Redesigning a minibinder for a cherry receptor-like kinase

The target was a putative LRR receptor-like serine/threonine-protein kinase from Prunus yedoensis var. nudiflora.

Target sequence: MEFLGIVCGHQHKRVTVLDLQSRQLKGRLSPHIGNLSFVRTLHLQNNSFSSNIPQEIGHLFRLRKLDLGNSFFSGDIPVNISLCSSLEYLGLVGNNLSGKLPAEIGSLSMLQVLYARTI

Starting binder sequence: MPREGYLLDEERGVWRRIRILSIDEDDRARVEWLPDDREEEDRVYRRPRYIIDGERRPVFVPVN

Here is the predicted structure of the unmutated complex.
Amino acid sequence: MEFLGIVCGHQHKRVTVLDLQSRQLKGRLSPHIGNLSFVRTLHLQNNSFSSNIPQEIGHLFRLRKLDLGNSFFSGDIPVNISLCSSLEYLGLVGNNLSGKLPAEIGSLSMLQVLYARTI
Amino acid sequence: MPREGYLLDEERGVWRRIRILSIDEDDRARVEWLPDDREEEDRVYRRPRYIIDGERRPVFVPVN
């Protein structure tokens, strides 16, 4: 279970690709996800996460691909996702997210693909 | 040429649906606001930038 809570050991700071899609993962996506400062690809789709998307995702300034689709994420899309200025792909569909797409998403100058429900 | 998309309404702070009437060779787009869309649907969007009212602005455009 070390990857469910995102282990923040010294060795894990170098992770550039974290692909845990379709692993039957449950529970909360830890705010410590924001400590993976080298991550470029975060694929967590097709799991059973049941928390809010942590605002700390915005600390991942190198992040290019984020897929959180097909889980049970709830609450609003965090405004701080706009801080991921290198983001090229954002997948959010198949969740219980509420609210509108934040205005700040318009500042993601590198964004090529958005897979979303609530615009 | 895409026919519709979403443009940020800066006065309201929300993305609103637009009809794209034309896009010229310099990416200048003529658009009009559409009524609020109550239909929710999972979609894939691209995010081109068009010149609208003299400013380059992002527009979310559905792929399909």

Binding was never measured; all structures and outcomes described here were computational predictions.

The first round made the replacements V44A and P48Y in the binder. Val44 had rested against target Tyr115, while Pro48 had no lasting contact with the target. The resulting complex was predicted to be tighter than the starting one, and the variant became the current lead. Ala44 still reached Tyr115, suggesting that a methyl group sufficed, and Tyr48 stayed off the interface. Binder Asp42 gained a hydrogen bond to the backbone of target Gly94, although binder Arg47 and Phe60 lost some contact. Neither replacement could be credited alone.

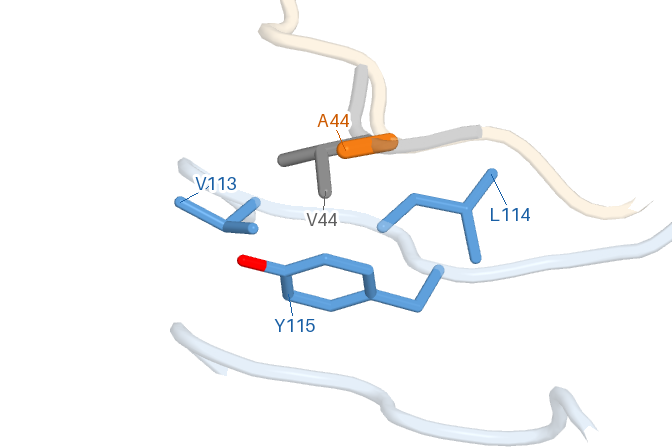
V44A beside target Val113, Leu114 and Tyr115, with the old side chain gray, the new one orange and target residues blue. In every panel, a dashed line is a polar contact in that particular model; only those that persist from model to model count as bonds in the text.

Round 2 combined D42L and A44L. Besides bonding to target Gly94, Asp42 had touched Val93 and formed a salt bridge with Arg117; Ala44 had met target Tyr115. Predicted binding was far weaker than that of the current lead. The binder could not be placed reliably on the target. Leucine can form neither a salt bridge nor a side-chain hydrogen bond, so the loss of the carboxylate was a plausible cause.

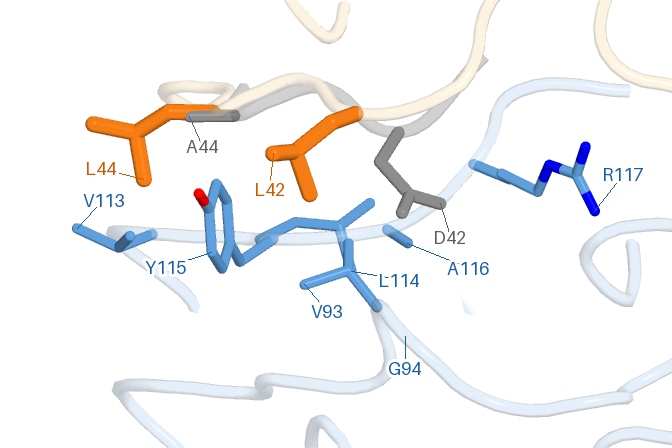
D42L and A44L with target Val93, Gly94, Tyr115 and Arg117.

Round 3 introduced L8M and W15D. Leu8 had touched target Ala103, and Trp15 had covered target Leu101, Ala103 and Gly106 while hydrogen bonding to the backbone of Pro102. The computed verdict was strongly detrimental, and no dependable bound arrangement emerged. Exchanging a broad indole ring for a small charged group probably left this nonpolar patch without a partner, though Met8 may have contributed.

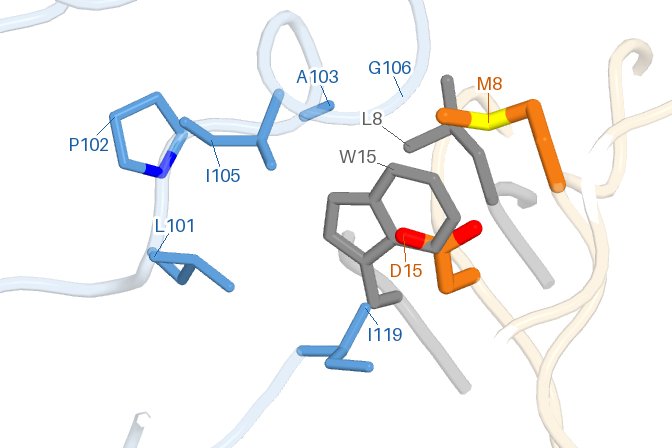
W15D and L8M with target Leu101, Pro102, Ala103 and Gly106.

Round 4 tested Y45E and R46K. Tyr45 had both paired its backbone with target Leu114 and leaned against that residue, whereas Arg46 had only grazed target Gln112. The modelled complex was much looser than with the current lead, and its geometry was uncertain. Because lysine preserved the charge of a marginal residue, the likelier problem was a carboxylate replacing an aromatic ring beside a leucine.

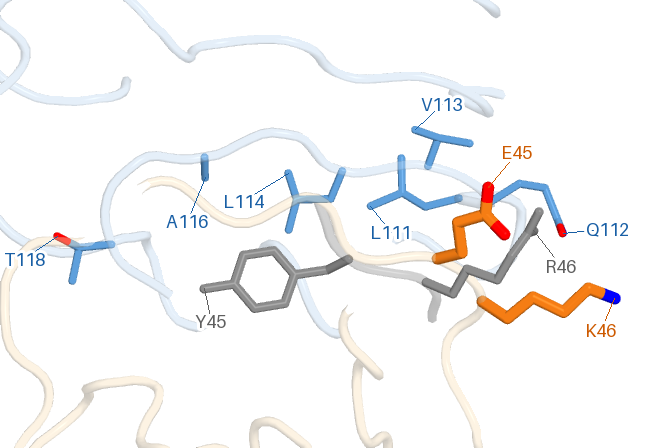
Y45E and R46K with target Gln112, Val113 and Leu114.

Round 5 paired R43D with A44L. Arg43 had made a backbone hydrogen bond with target Ala116, and Ala44 had touched target Tyr115. This variant was expected to bind more weakly than the current lead. Asp43 kept the backbone bond and Leu44 also reached target Val113, but binder Asp42 lost its bond to target Gly94. Another negative charge next to the binder's acidic residues 39 to 42 may have unsettled that stretch.

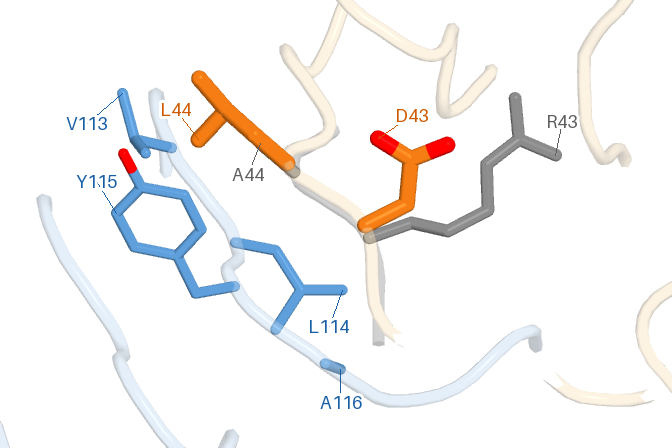
R43D and A44L with target Val113, Tyr115 and Ala116.

Round 6 made E40F and R43L. Glu40, in a binder loop, had lain against target Arg117, and Arg43 had paired with target Ala116. The prediction judged the pair highly detrimental. Phe40 now met target Leu101, Leu43 lost the backbone pairing, and binder Asp42 let go of target Gly94. The new hydrophobic side chains apparently favored a shifted position, for which an added contact between binder Trp15 and target Ile105 was poor compensation.

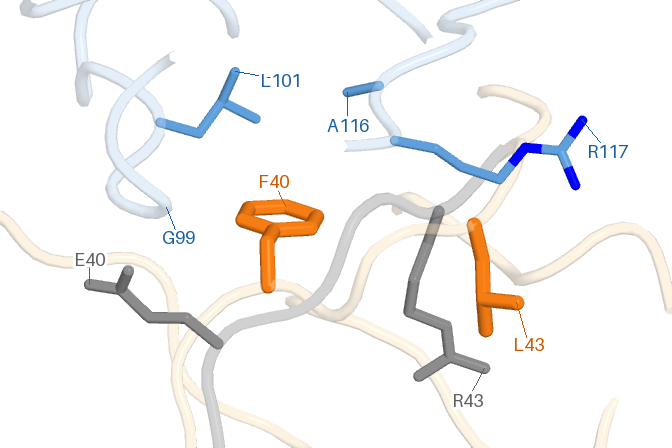
E40F and R43L, with the old binder laid onto the new pose, near target Leu101, Ala116 and Arg117.

Round 7 brought in D42I and P58V. Asp42 had engaged target Val93, Gly94 and Arg117, and Pro58 had sat against target Gly106. A far looser complex was predicted. Ile42 retained only Val93, while Val58 still touched Gly106. New contacts elsewhere, including a salt bridge from binder Glu40 to target Arg117, did not rescue the design. As in round 2, the polar interactions of Asp42 seemed hard to replace.

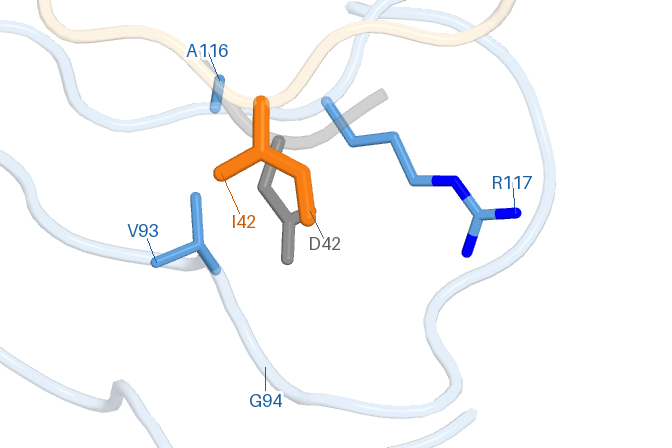
D42I with target Val93, Gly94 and Arg117.

Round 8 combined A44L and P58S, at positions that had touched target Tyr115 and Gly106, respectively. Computed binding was on par with that of the current lead, which was retained. Leu44 added contact with target Val113, and Ser58 hydrogen bonded to the Gly106 backbone. Binder Arg47 regained a bond to target Leu111, and binder Phe60 its contact with target Ile119. Unless the replacements offset each other, Leu44 was tolerated, pointing toward its partners as the trouble in rounds 2 and 5.

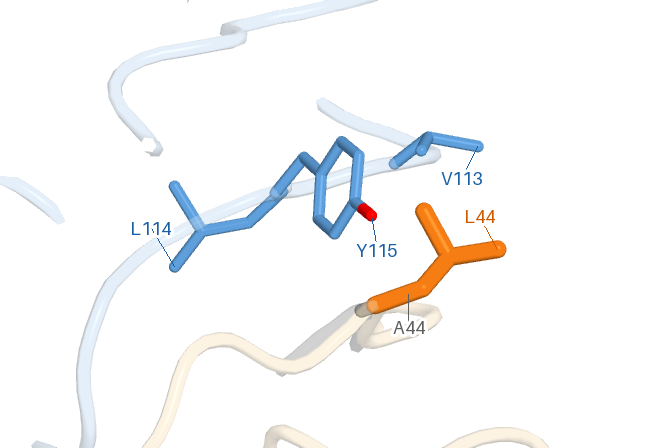
A44L with target Val113, Leu114 and Tyr115.

Round 9 tried E40D and Y45I. Glu40 had contacted target Arg117, and Tyr45 had lain along target Leu114. The predicted effect was severely detrimental. The shorter Asp40 left Arg117 and only brushed target Thr118 and Ile119. Ile45 kept the backbone bond to Leu114 but no longer nestled against it. Together with round 4, this suggested that the tyrosine ring mattered, although neither round changed it alone.

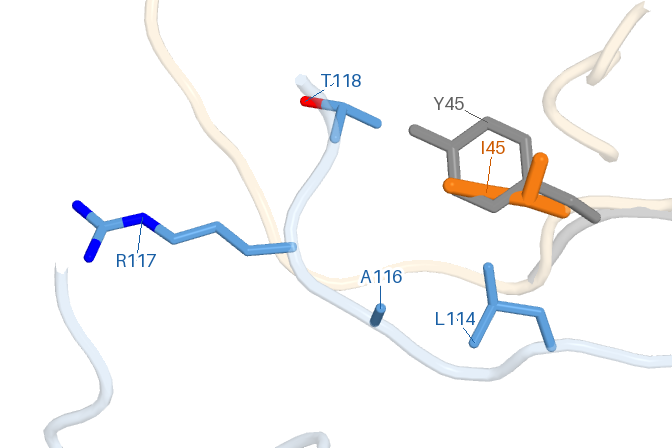
Y45I with target Leu114, Ala116, Arg117 and Thr118.

Round 10 introduced Y6L and W15Q. Tyr6 had touched target Ile119, and Trp15 had spanned the target patch around Ala103. The complex was expected to be much looser than with the current lead. Leu6 lost Ile119, and Gln15 held only target Leu101, without the bond to Pro102. Glutamine can donate a hydrogen bond but lacks the flat face of tryptophan, and the loss of aromatic surface at both positions probably explained the result.

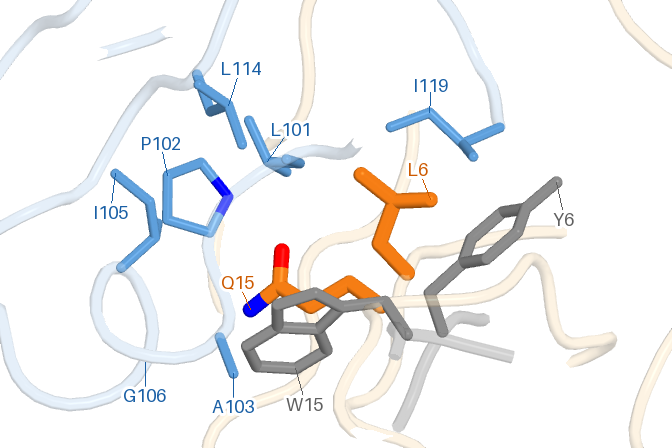
W15Q and Y6L with target Leu101, Pro102, Ala103 and Ile119.

Round 11 made D42E and R43M. Asp42 had bridged to target Arg117 beside Val93 and Gly94, and Arg43 had paired with target Ala116. Modelled binding was weaker than that of the current lead. The hydrogen bonds at both positions survived, but Glu42 touched Arg117 without a salt bridge, which binder Glu40 formed instead. The longer acid may have placed its charge less well, or the binder may have missed the positive charge of Arg43.

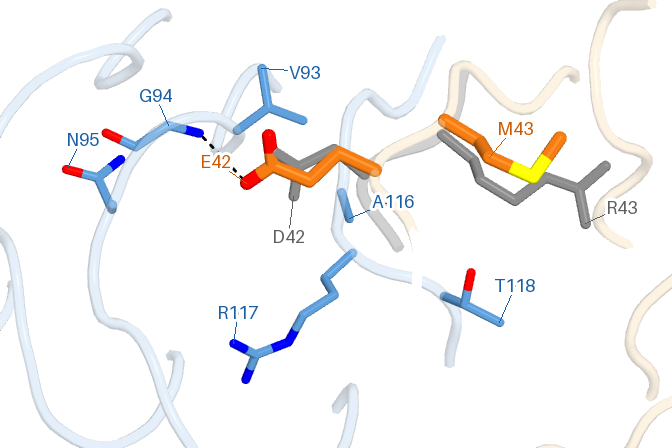
D42E and R43M with target Val93, Gly94, Ala116 and Arg117.

Round 12 tested A29V and R49T, at binder strand positions with no persistent target contact. The computed verdict was beneficial, and both replacements joined the current lead. Neither new residue engaged the target. Binder Phe60 regained target Ile119, and binder Arg47 moved a hydrogen bond from target Ser109 to Gly106. Valine and threonine are β-branched and suit strands, so they may have steadied the binder's sheet.

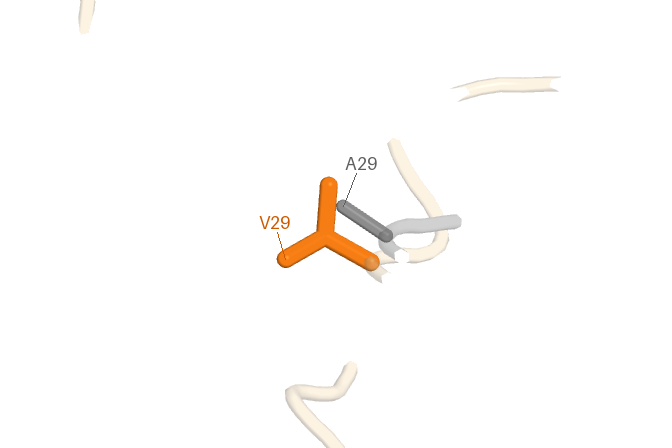
A29V, with no target residue close enough to be drawn.

Round 13 paired D36R with P58S. Asp36 had occupied a loop off the interface, and Pro58 had rested on target Gly106. The complex was predicted to be tighter, making this variant the current lead. Arg36 made no regular contact, while Ser58 both touched Gly106 and hydrogen bonded to its backbone. Binder Trp15 gained a bond to the backbone of target Leu101, and binder Arg47 traded Gly106 for target Ser109 and Leu111. A small hydroxyl plausibly suited the exposed backbone at glycine, but Ser58 had brought no net gain in round 8, so Arg36 may also have mattered.

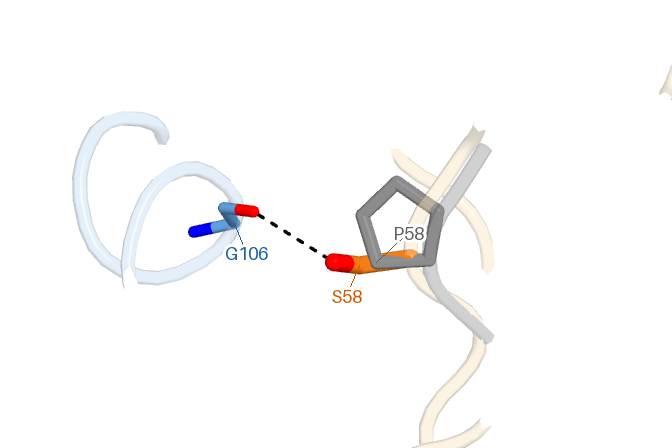
P58S with target Gly106.

Round 14 made R46D and R47K. Arg46 had skimmed target Gln112. Arg47 had paired with the Gln112 backbone and also bonded to the backbones of target Leu108, Ser109 and Leu111. Predicted binding was weaker than that of the current lead. Asp46 remained peripheral. Lys47 kept the pairing and touched Leu111 but lost the other bonds, and binder Trp15 and Ser58 also lost contacts. A lysine amine probably could not span the carbonyls that the wide guanidinium group had reached.

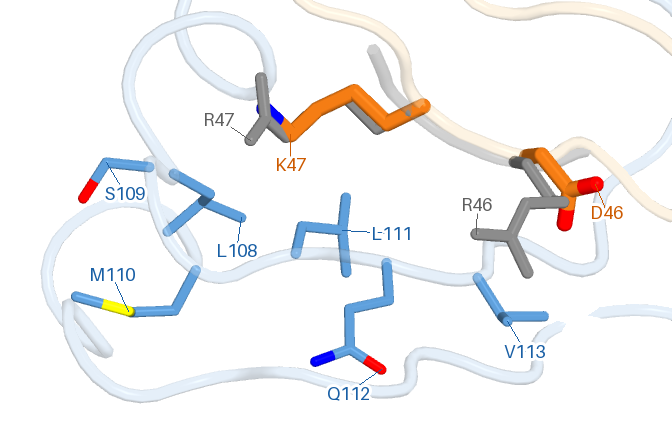
R47K and R46D with target Leu108, Ser109, Leu111 and Gln112.

Round 15 introduced E39R and Y50W. Glu39 had made only glancing contact with target Thr118, and Tyr50 had no consistent target partner. The pair was predicted to be beneficial and was carried into the current lead. The contacts were essentially unchanged and did not explain the gain.

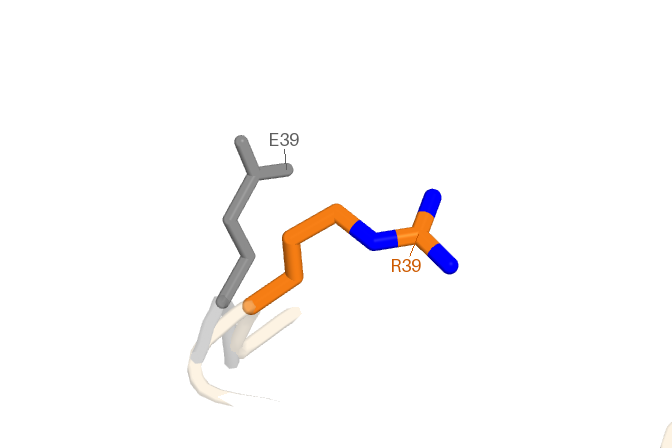
E39R, with no target residue near enough to be shown.

Round 16 combined E41D and A44F. Glu41 had hydrogen bonded through its backbone to target Thr118, and Ala44 had touched target Tyr115. The modelled complex was looser than with the current lead. Asp41 preserved those bonds and Phe44 added target Val113, but binder Asp42 lost its bond to target Gly94. Either the bulky ring or the shorter acid may have nudged the strand out of position.

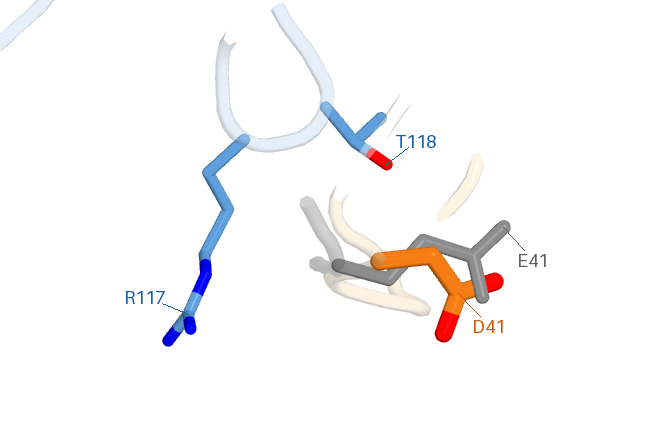
E41D with target Arg117 and Thr118.

Round 17 tried E40D and F60L. Glu40 had lain against target Arg117, and Phe60 had fitted among target Ile105, Leu111, Leu114 and Ile119. Binding was computed to be weaker than that of the current lead. Asp40 gained a salt bridge and a hydrogen bond with Arg117, but Leu60 reached only Ile119. The smaller side chain likely left the hydrophobic cluster underfilled, outweighing the new polar contacts.

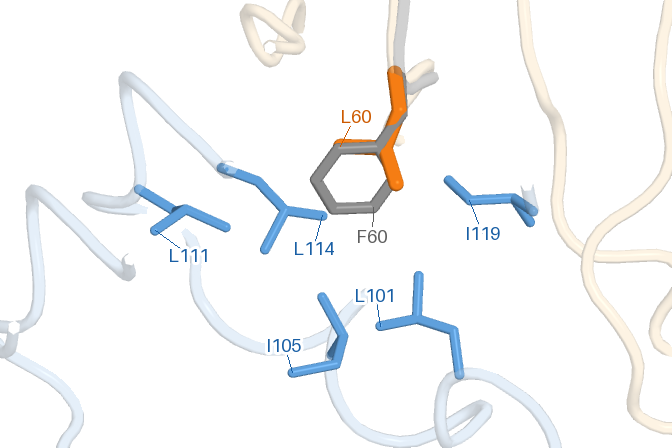
F60L with target Ile105, Leu111, Leu114 and Ile119.

Round 18 made D42Y and R43N. Asp42 had held target Val93, Gly94 and Arg117, and Arg43 had paired with target Ala116. The predicted verdict was detrimental. Asn43 kept the pairing, but Tyr42 scarcely met the target, and binder Glu41 lost its backbone pairing with target Thr118. A large neutral ring seemed a poor substitute for a short acid beside Arg117.

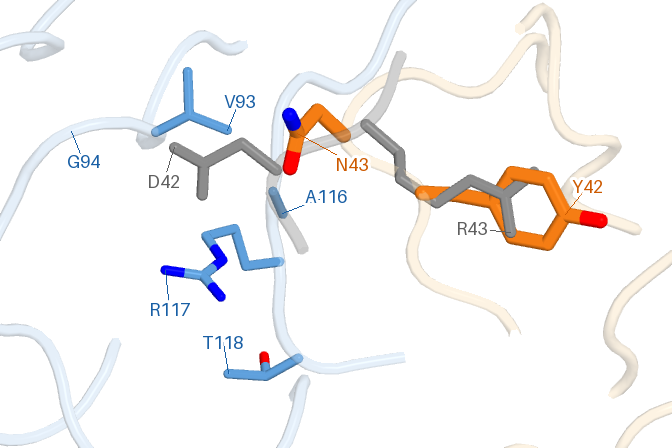
R43N and D42Y with target Val93, Gly94, Ala116, Arg117 and Thr118.

Round 19 tested R43F and R46K. Arg43 had bonded to the backbone of target Ala116, and Arg46 had lightly brushed target Gln112. The complex was predicted to be looser than with the current lead. Phe43 kept the bond and added contact with target Thr118, and Lys46 stayed marginal, but binder Asp42 again lost target Gly94. Arg43 may have helped to position its acidic neighbor, although it was never replaced alone.

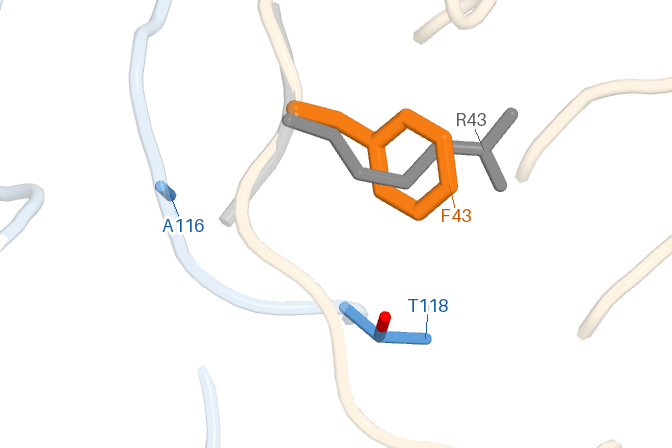
R43F with target Ala116 and Thr118.

The best design was the lead from round 15, which was predicted to bind far better than the start. It carried A29V, D36R, E39R, V44A, P48Y, R49T, Y50W and P58S.

Final binder sequence: MPREGYLLDEERGVWRRIRILSIDEDDRVRVEWLPRDRREEDRAYRRYTWIIDGERRSVFVPVN

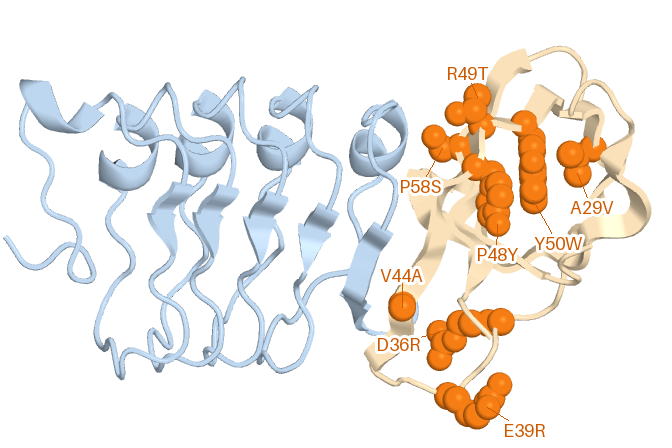
The whole final complex, with the target pale blue, the binder pale orange and side chains that differ from the start as orange spheres.

The predictions favored a binder whose residues 41 to 47 paired, backbone to backbone, with the target segment from Gln112 to Thr118. Along that stretch they favored a short acid at 42 for target Gly94 and Arg117, tyrosine at 45 against target Leu114, and arginine at 47 for the backbone carbonyls of target Leu108, Ser109 and Leu111. Alanine sufficed at 44, where larger residues added contact without evident benefit. Every variant lacking Arg43 or Glu40 fared worse, though each also carried another replacement.

Beside the paired strand, the predictions favored large aromatic side chains, with binder Trp15 over target Leu101, Ala103 and Gly106, and binder Phe60 among target Ile105, Leu111, Leu114 and Ile119. Binder Tyr6 and Leu8 added nonpolar contact, and serine at 58 suited target Gly106. Every improvement included a replacement outside the interface, so such positions were also worth varying. The changes to avoid, as far as paired replacements could show, were removing the interface's aromatic rings, putting acids against its nonpolar surface, and giving up the polar contacts of binder Asp42 or Arg47, even for a side chain of the same charge.